# Minibinder replacements against a Bacillales CRISPR-associated protein

A glutamate set between a glycine and a proline, just before a helix begins, is the most distinctive residue of this site on a CRISPR-associated protein from Bacillales. Nonpolar side chains line that helix, with arginines at its far end.

Target sequence: MSVRTMVLLFSHSLMSEQEEEARERWRVGRFAALPAELQERWSQIPPEGPFPADWLDPIWNWIEQETVPGDLVLVHGEPGAILLAVAWCRRHGRIPLYATTRREYTSVPRPDGGVENRHVFRHVQFREYPSLPDDAGIFPSD

Starting 84-residue minibinder: GLIEYLRGLSPEEFVNFVHEQGYPYYYAYEEALEAAENADGDAEAAEAALAAAEADYEQFIYMLYYLYEAYENGEDFDFFFDRH

The two are predicted to dock like this:
């Protein structure tokens, strides 16, 4: 069976367009949101002091139990947490993704005859966090 | 240079660097999002602030990827994944 799980390391609900792309392009058949206690850990990383080294350990254990290599992990959040999640995925054969959106401005008529300007976010696509080939040389060694 | 400095950090120090450098962008984005969701006054101003904070956060995320790739090519993250 080639159906994948997408784990959601994500603090917001998926948009319909995101779910559609996941199912159609990435062959996702199951979305796995963190249980409430783990979602709290992902969303509430302590801001003061150094990154707490063991804070996310229960999340790694849960992902390993809920997925297999080749499955997807949508990663958005605190930058240190993103770094660790991407590193974990690469180490364990999961595919770390992020979503891109486009901010659009639209004018919506009000019932009183005025105009309301609104920002709407539209999903554009999922991308894998890039993996650089050994010979990419994007950052000089000096 | 910056890449040389980063490659000299331990894995723990690198994660702390990313946390310290990135947290203001993440915090500003999350705070602006909450303000926009709970606006009962100037919703247009709150949404404009959210748009600006999101752009800064997204730019930092792209930069984070480049920093991570530069660092990882020389270092191992076992400290964070193979505890005691």
């Amino acid at each position: 069976m080639s159906v994948r799980t997408m784990v959601l390391l994500f603090s917001h609900s998926l948009m319909s367009e995101q779910e559609e792309e996941a199912r159609e392009r990435w062959r996702v058949g199951r979305f796995a949101a963190l249980p409430a206690e783990l979602q709290e850990r992902w969303s509430q990383i302590p801001p003061e002091g150094p990154f707490p080294a063991d804070w996310l350990d229960p999340i790694w254990n849960w992902i390993e139990q809920e997925t297999v290599p080749g499955d997807l992990v949508l990663v958005h959040g605190e930058p240190g947490a993103i770094l660790l999640a991407v590193a974990w995925c690469r180490r364990h054969g999961r595919i770390p993704l992020y979503a891109t959106t486009r901010r659009e401005y639209t004018s919506v008529p009000r019932p009183d005859g005025g105009v309301e300007n609104r920002h709407v976010f539209r999903h554009v696509q999922f991308r894998e966090y890039p993996s650089l080939p050994d010979d990419a040389g994007i950052f000089p060694s000096d | 240079g910056l890449i040389e400095y980063l490659r000299g950090l331990s894995p723990e120090e690198f994660v702390n660097f990313v946390h310290e450098q990135g947290y203001p962008y993440y915090y500003a984005y999350e705070e602006a999002l909450e303000a926009a969701e709970n606006a009962d006054g100037d919703a247009e101003a709150a949404e404009a602030a959210l748009a600006a904070a999101e752009a800064d956060y997204e730019q930092f995320i792209y930069m984070l990827y480049y920093l991570y790739e530069a660092y990882e090519n020389g270092e191992d993250f076992d400290f964070f994944f193979d505890r005691h």

Nothing here has been tested at the bench, and all structures and outcomes come from computation. Each round makes replacements in the running best and is compared with it.

## Round 1

Glu54 to Asp, in binder helix 3, yields a poorer predicted binder. The glutamate forms a salt bridge with target Arg103, while the variant cannot be placed reliably. Aspartate keeps the charge on a shorter arm, so reach may be the problem. Glu54 stays.

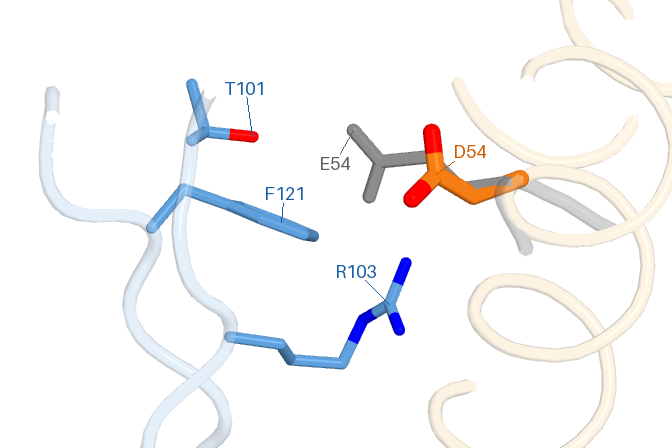
Glu54 to Asp, overlaid on the earlier pose near target Arg103, with the old side chain gray, the new orange and target residues blue. Dashes in these pictures mark polar contacts in a single prediction; a bond that most other predictions lack is treated as absent in the text.

## Round 2

Arg7 to Leu, His19 to Tyr and Tyr66 to Trp make a much poorer predicted binder, with no trustworthy pose, and are discarded. His19, in helix 2, hydrogen-bonds to target Glu78 and the backbone of Pro47 and Gly49, a niche that may not accommodate tyrosine. Tyr66 lies against target Ile138 and Phe139, and Arg7 has no steady partner. The blame cannot be apportioned.

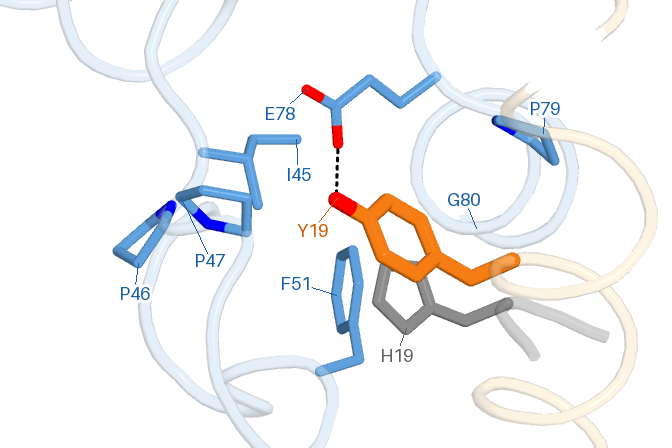
His19 to Tyr, with target Pro47, Phe51 and Glu78.

## Round 3

With Tyr68 to Leu, the design is a better predicted binder and becomes the running best. The helix 3 tyrosine spans target Leu83, Ala87 and Arg90, whereas leucine touches only Leu83. Binder Tyr65, Tyr66 and Glu69 also lose interactions. A smaller aliphatic group may sit more easily against the target helix, but the contacts alone do not explain the gain.

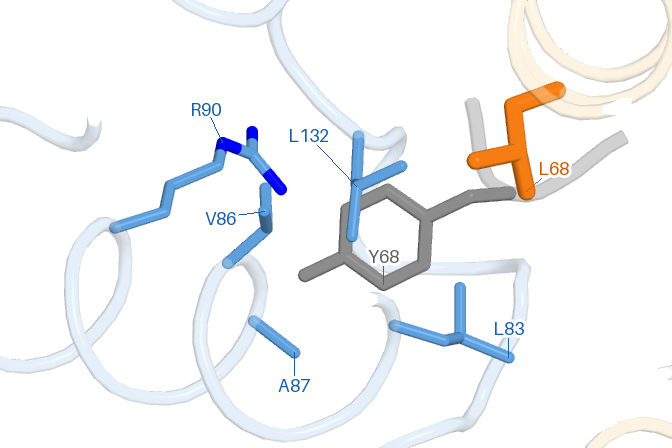
Tyr68 to Leu, with target Leu83, Ala87 and Arg90.

## Round 4

Ala36 to Ser, Tyr65 to Met and Asp78 to Gln give a better predicted binder, and all are carried forward. Methionine keeps the tyrosine's contacts with target Tyr129 and Pro130, and its flexibility may suit that surface. Binder Leu64 now reaches target Leu83. Gln78 only grazes target Arg91, and position 36 remains unpartnered. No single replacement can claim the credit.

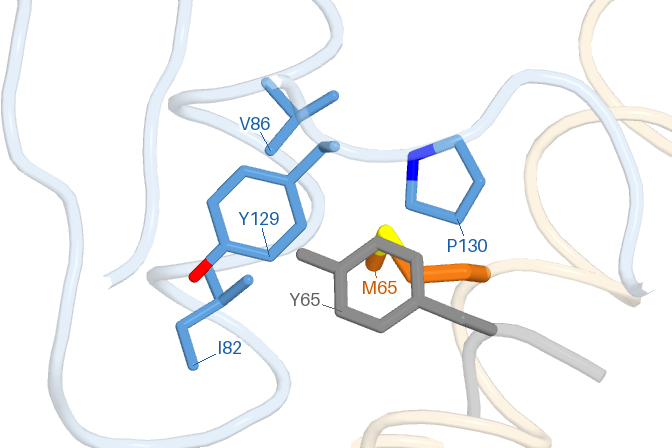
Tyr65 to Met, with target Tyr129 and Pro130.

## Round 5

Leu50 to Tyr, in helix 3, produces a poorer predicted binder, so leucine stays. Both side chains rest on target Phe121, and tyrosine also reaches Arg103. However, binder Glu30 and Leu33 lose touch with target His12. In this background, the larger ring may gain its extra contact at the expense of helix 2's fit.

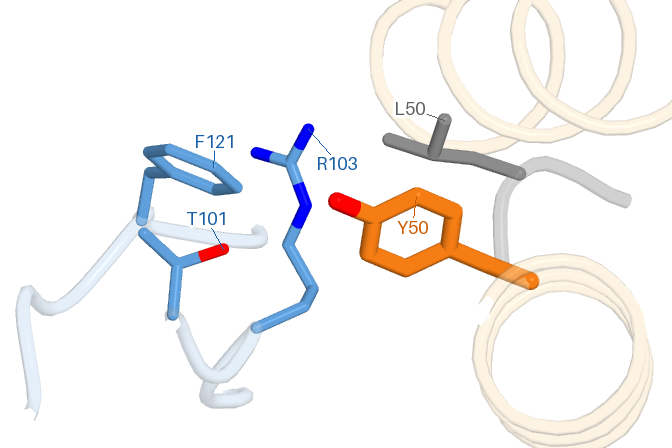
Leu50 to Tyr, with target Arg103 and Phe121.

## Round 6

A much poorer predicted binder follows from Gly1 to Arg, Gly22 to Ala and Tyr26 to Phe, and none is kept. The variant's placement is uncertain. In helix 2, Gly22 skims target Pro79, and Tyr26 covers Gly77, Glu78 and Pro79. An added methyl could crowd the proline, or the lost hydroxyl could matter. Gly1 has no lasting target contact.

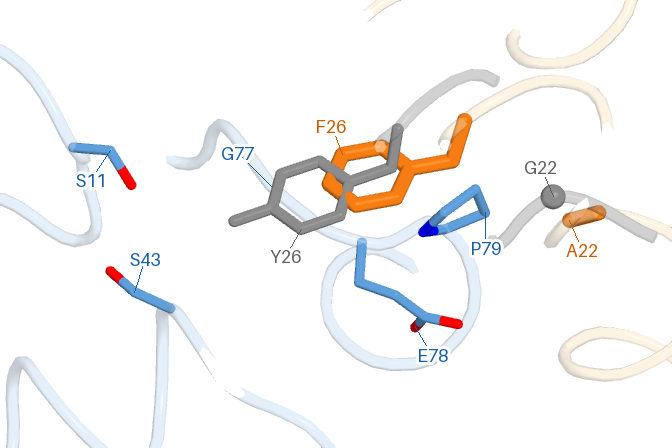
Tyr26 to Phe and Gly22 to Ala, with target Gly77, Glu78 and Pro79.

## Round 7

Val18 to Ala, His19 to Arg and Arg83 to His leave a poorer predicted binder, and the set is dropped. Arg19 forms a salt bridge with target Glu78 but gives up the histidine's hold on Pro47. Ala18 only brushes target Pro79 and Leu83, and binder Phe14 and Val15 also lose Leu83. Near the C-terminus, His83 trades a salt bridge with target Asp57 for a hydrogen bond. The new ion pair apparently cannot offset the combined losses.

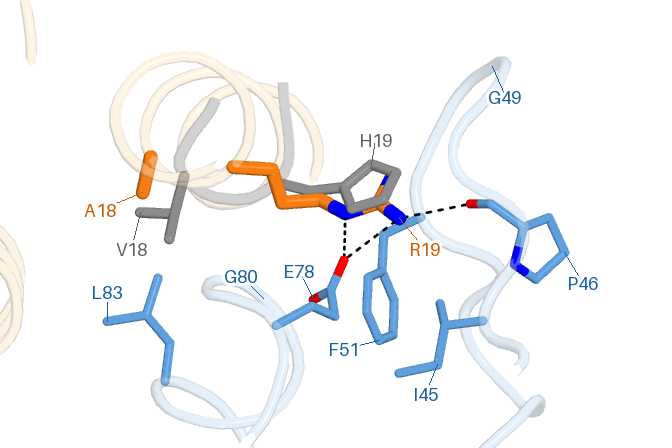
His19 to Arg and Val18 to Ala, with target Phe51, Glu78 and Leu83.

## Round 8

Combining Phe14 to Ile, Glu30 to Phe and Glu58 to Gln makes a much poorer predicted binder, which is set aside. Ile14 hardly reaches target Leu83, where the ring sat firmly. Phe30 meets target Ser11 but cannot reproduce the glutamate's hydrogen bond to His12. Gln58 loses a faint contact with target Thr101, and binder Tyr57 leaves target His76. Both nonpolar and polar losses could contribute.

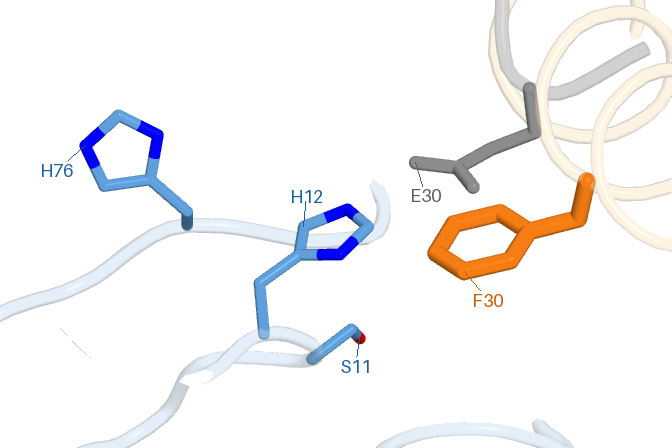
Glu30 to Phe, with target Ser11, His12 and His76.

## Round 9

After Glu4 to Arg, His19 to Val and Tyr57 to Thr, the design is a much poorer predicted binder, and the running best stands. Val19 retains only target Phe51 and loses the histidine's hydrogen bonds. In helix 3, Thr57 reaches neither target His76 nor the Gly77 backbone, both held by tyrosine. Position 4 is unpartnered either way. The pose shifts, plausibly because anchors around target Glu78 are gone.

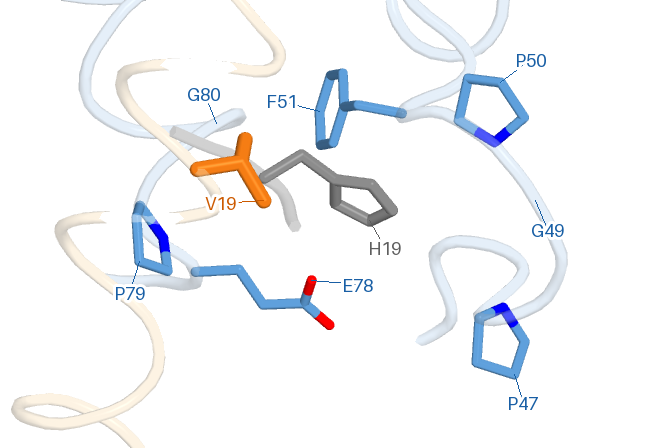
His19 to Val, with target Pro47, Phe51 and Glu78.

## Round 10

Val18 to Ile leaves predicted binding about level, and valine stays. Both touch target Pro79 and Leu83. Binder Val15 and Leu68 lose Leu83, while binder Phe79 and Asp82 gain contacts with target Ala53 and Arg91, respectively. Extra bulk here seems to redistribute the packing without improving it.

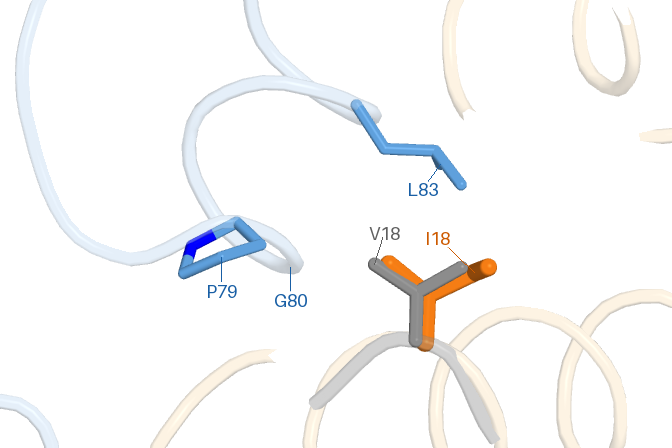
Val18 to Ile, with target Pro79, Gly80 and Leu83.

## Round 11

Asn16 to Asp, Tyr57 to Lys and Glu69 to Ala result in a much poorer predicted binder with no dependable pose, and are rejected. Asn16 hydrogen-bonds to the backbone of target Phe51, Tyr57 holds target His76 and Gly77, and Glu69 pairs with target Arg90. Each replacement alters charge at an interface position, so any could be responsible.

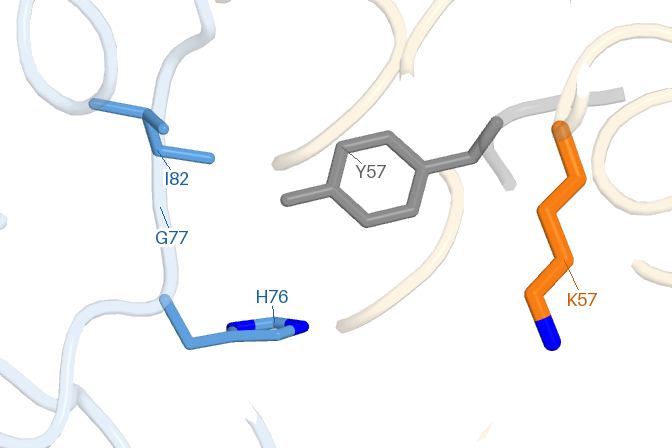
Tyr57 to Lys, overlaid on the earlier pose near target His76, Gly77 and Ile82.

## Round 12

Glu47 to Trp, Tyr62 to Trp and Met65 to Asn, all in helix 3, give a much poorer predicted binder that is not retained. No reliable complex emerges. The original residues touch target His119, Ile138 and the Tyr129–Pro130 pair, respectively. The tryptophans may be too bulky, and a short polar asparagine seems ill suited to methionine's largely nonpolar surroundings.

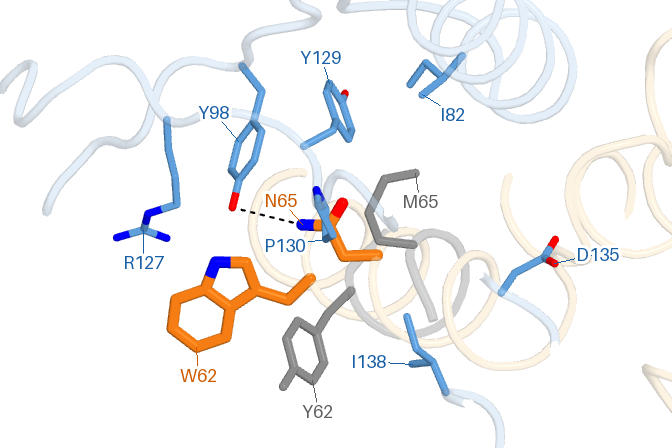
Met65 to Asn and Tyr62 to Trp, with target Tyr129, Pro130 and Ile138.

## Round 13

On its own, Asn16 to Asp makes a poorer predicted binder, so asparagine stays. This helix 2 position keeps both its contact with target Pro50 and its hydrogen bond to the Phe51 backbone, leaving the decline unexplained by contacts. A charged group may be costlier to bury there than a neutral amide.

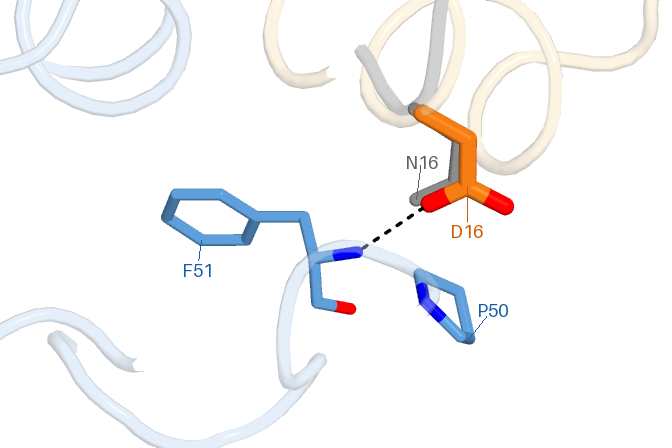
Asn16 to Asp, with target Pro50 and Phe51.

## Round 14

Asn16 to Val is a much poorer predicted binder than the running best, and is dropped. Its pose is unresolved. Valine's side chain cannot hydrogen-bond to the target Phe51 backbone, and its branching is less favorable in a helix. Together with the aspartate result, this suggests a preference for a neutral polar group.

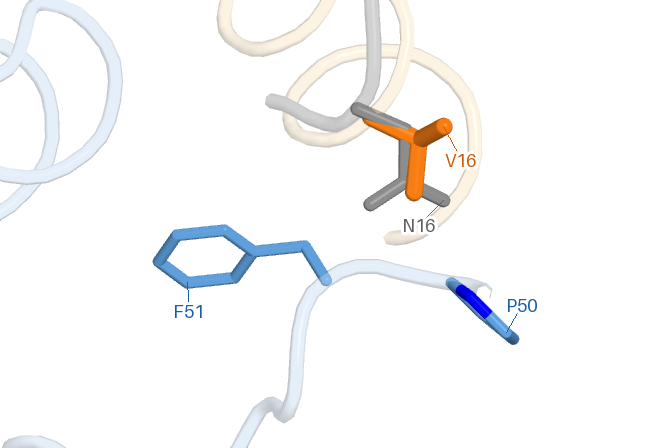
Asn16 to Val, with target Pro50 and Phe51.

## Round 15

With Glu54 to Ser comes a poorer predicted binder, and glutamate is retained. In the running best, Glu54 hydrogen-bonds to target Thr101 and leans on Phe121, whereas serine finds no steady partner. As with aspartate, the likely shortcoming is too little length to reach the target's strands.

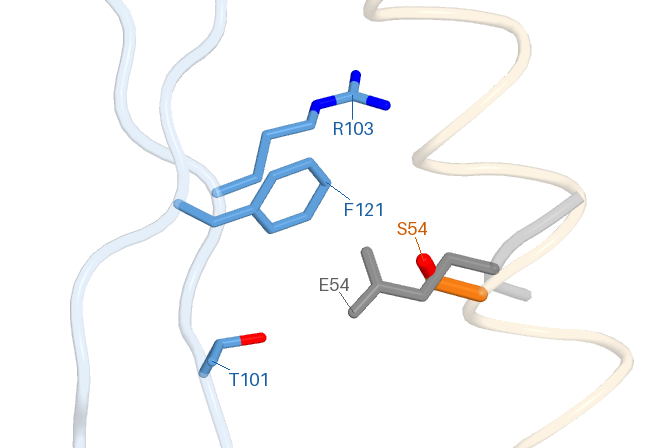
Glu54 to Ser, with target Thr101, Arg103 and Phe121.

## Round 16

Val18 to Ala, Leu50 to Tyr and His84 to Arg deliver a better predicted binder, the new running best. Ala18 lightly touches target Pro79, Gly80 and Leu83, Tyr50 keeps target Phe121, and Arg84 gives up the histidine's contact with target Asp57. Binder His19 and Glu20 gain contacts along target Gly49 and Pro50, perhaps because alanine lets helix 2 settle closer. Yet Ala18 appeared in a losing set and Tyr50 lost alone, so the gain belongs to the combination.

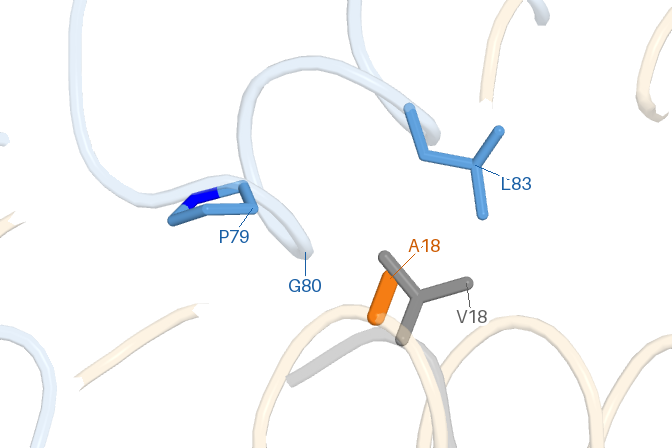
Val18 to Ala, with target Pro79, Gly80 and Leu83.

## Round 17

Glu47 to Leu, Leu64 to Asn and Met65 to Arg make a much poorer predicted binder, which cannot be confidently positioned and is discarded. Glu47 hydrogen-bonds to the target His119 backbone, which leucine's side chain cannot do. Leu64 rests on target Pro79, and Met65 nestles among target Leu83, Val86, Tyr129 and Pro130. Polar groups probably suit that patch badly, though the effects are not separated.

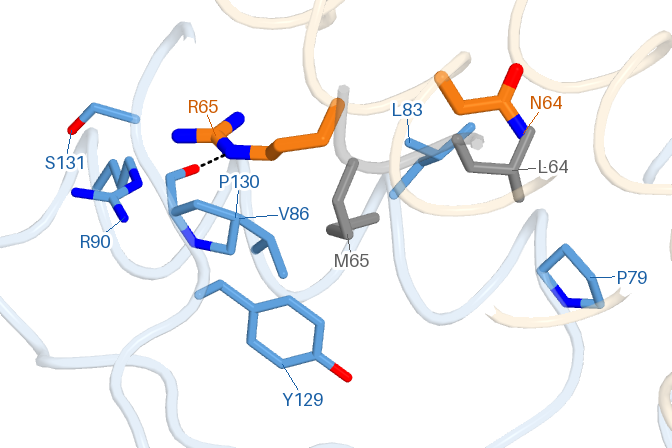
Met65 to Arg and Leu64 to Asn, with target Pro79, Leu83, Val86 and Tyr129.

## What this target wants

The round 16 design is the overall best, a much better predicted binder than the start, with a confidently modelled interface. It carries Ala18, Ser36, Tyr50, Met65, Leu68, Gln78 and Arg84.

Final sequence: GLIEYLRGLSPEEFVNFAHEQGYPYYYAYEEALEASENADGDAEAAEAAYAAAEADYEQFIYMLMYLLEAYENGEDFQFFFDRR

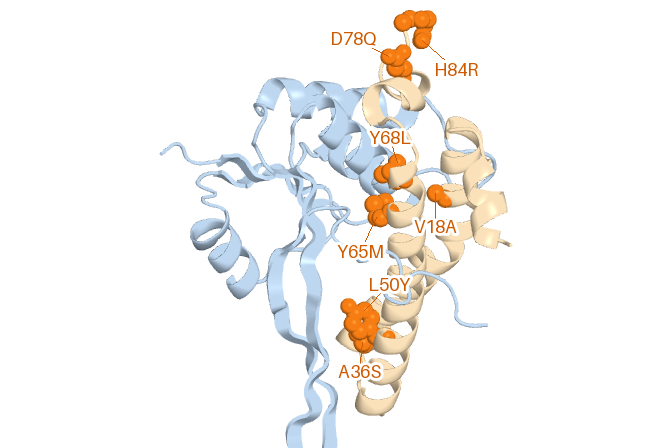
The final complex, with the target pale blue, the binder pale orange and side chains that differ from the start as orange spheres.

The predictions favor nonpolar cover over the target helix from Pro79 to Trp88, supplied by binder Phe14, Val15, Leu64, Met65, Leu68 and Phe81. Leucine is preferred to tyrosine at 68, and enlarging position 18 brings no gain.

Around that core, they favor well-placed hydrogen bonds. Single replacements support a neutral amide at binder position 16, beside the target Phe51 backbone, and a long glutamate at 54, reaching target Thr101 or Arg103. Binder His19 at target Glu78 and Tyr57 at target Gly77 also look worth keeping, although they were changed only in groups. Binder Glu69 and Asp82 complement target Arg90 and Arg91.

The predictions argue against shortening binder position 54, putting charge or a nonpolar group at 16 and, less certainly, placing polar residues at 64 and 65. Tyrosine at 50 is supported only alongside Ala18 and Arg84, and is best avoided as a lone replacement.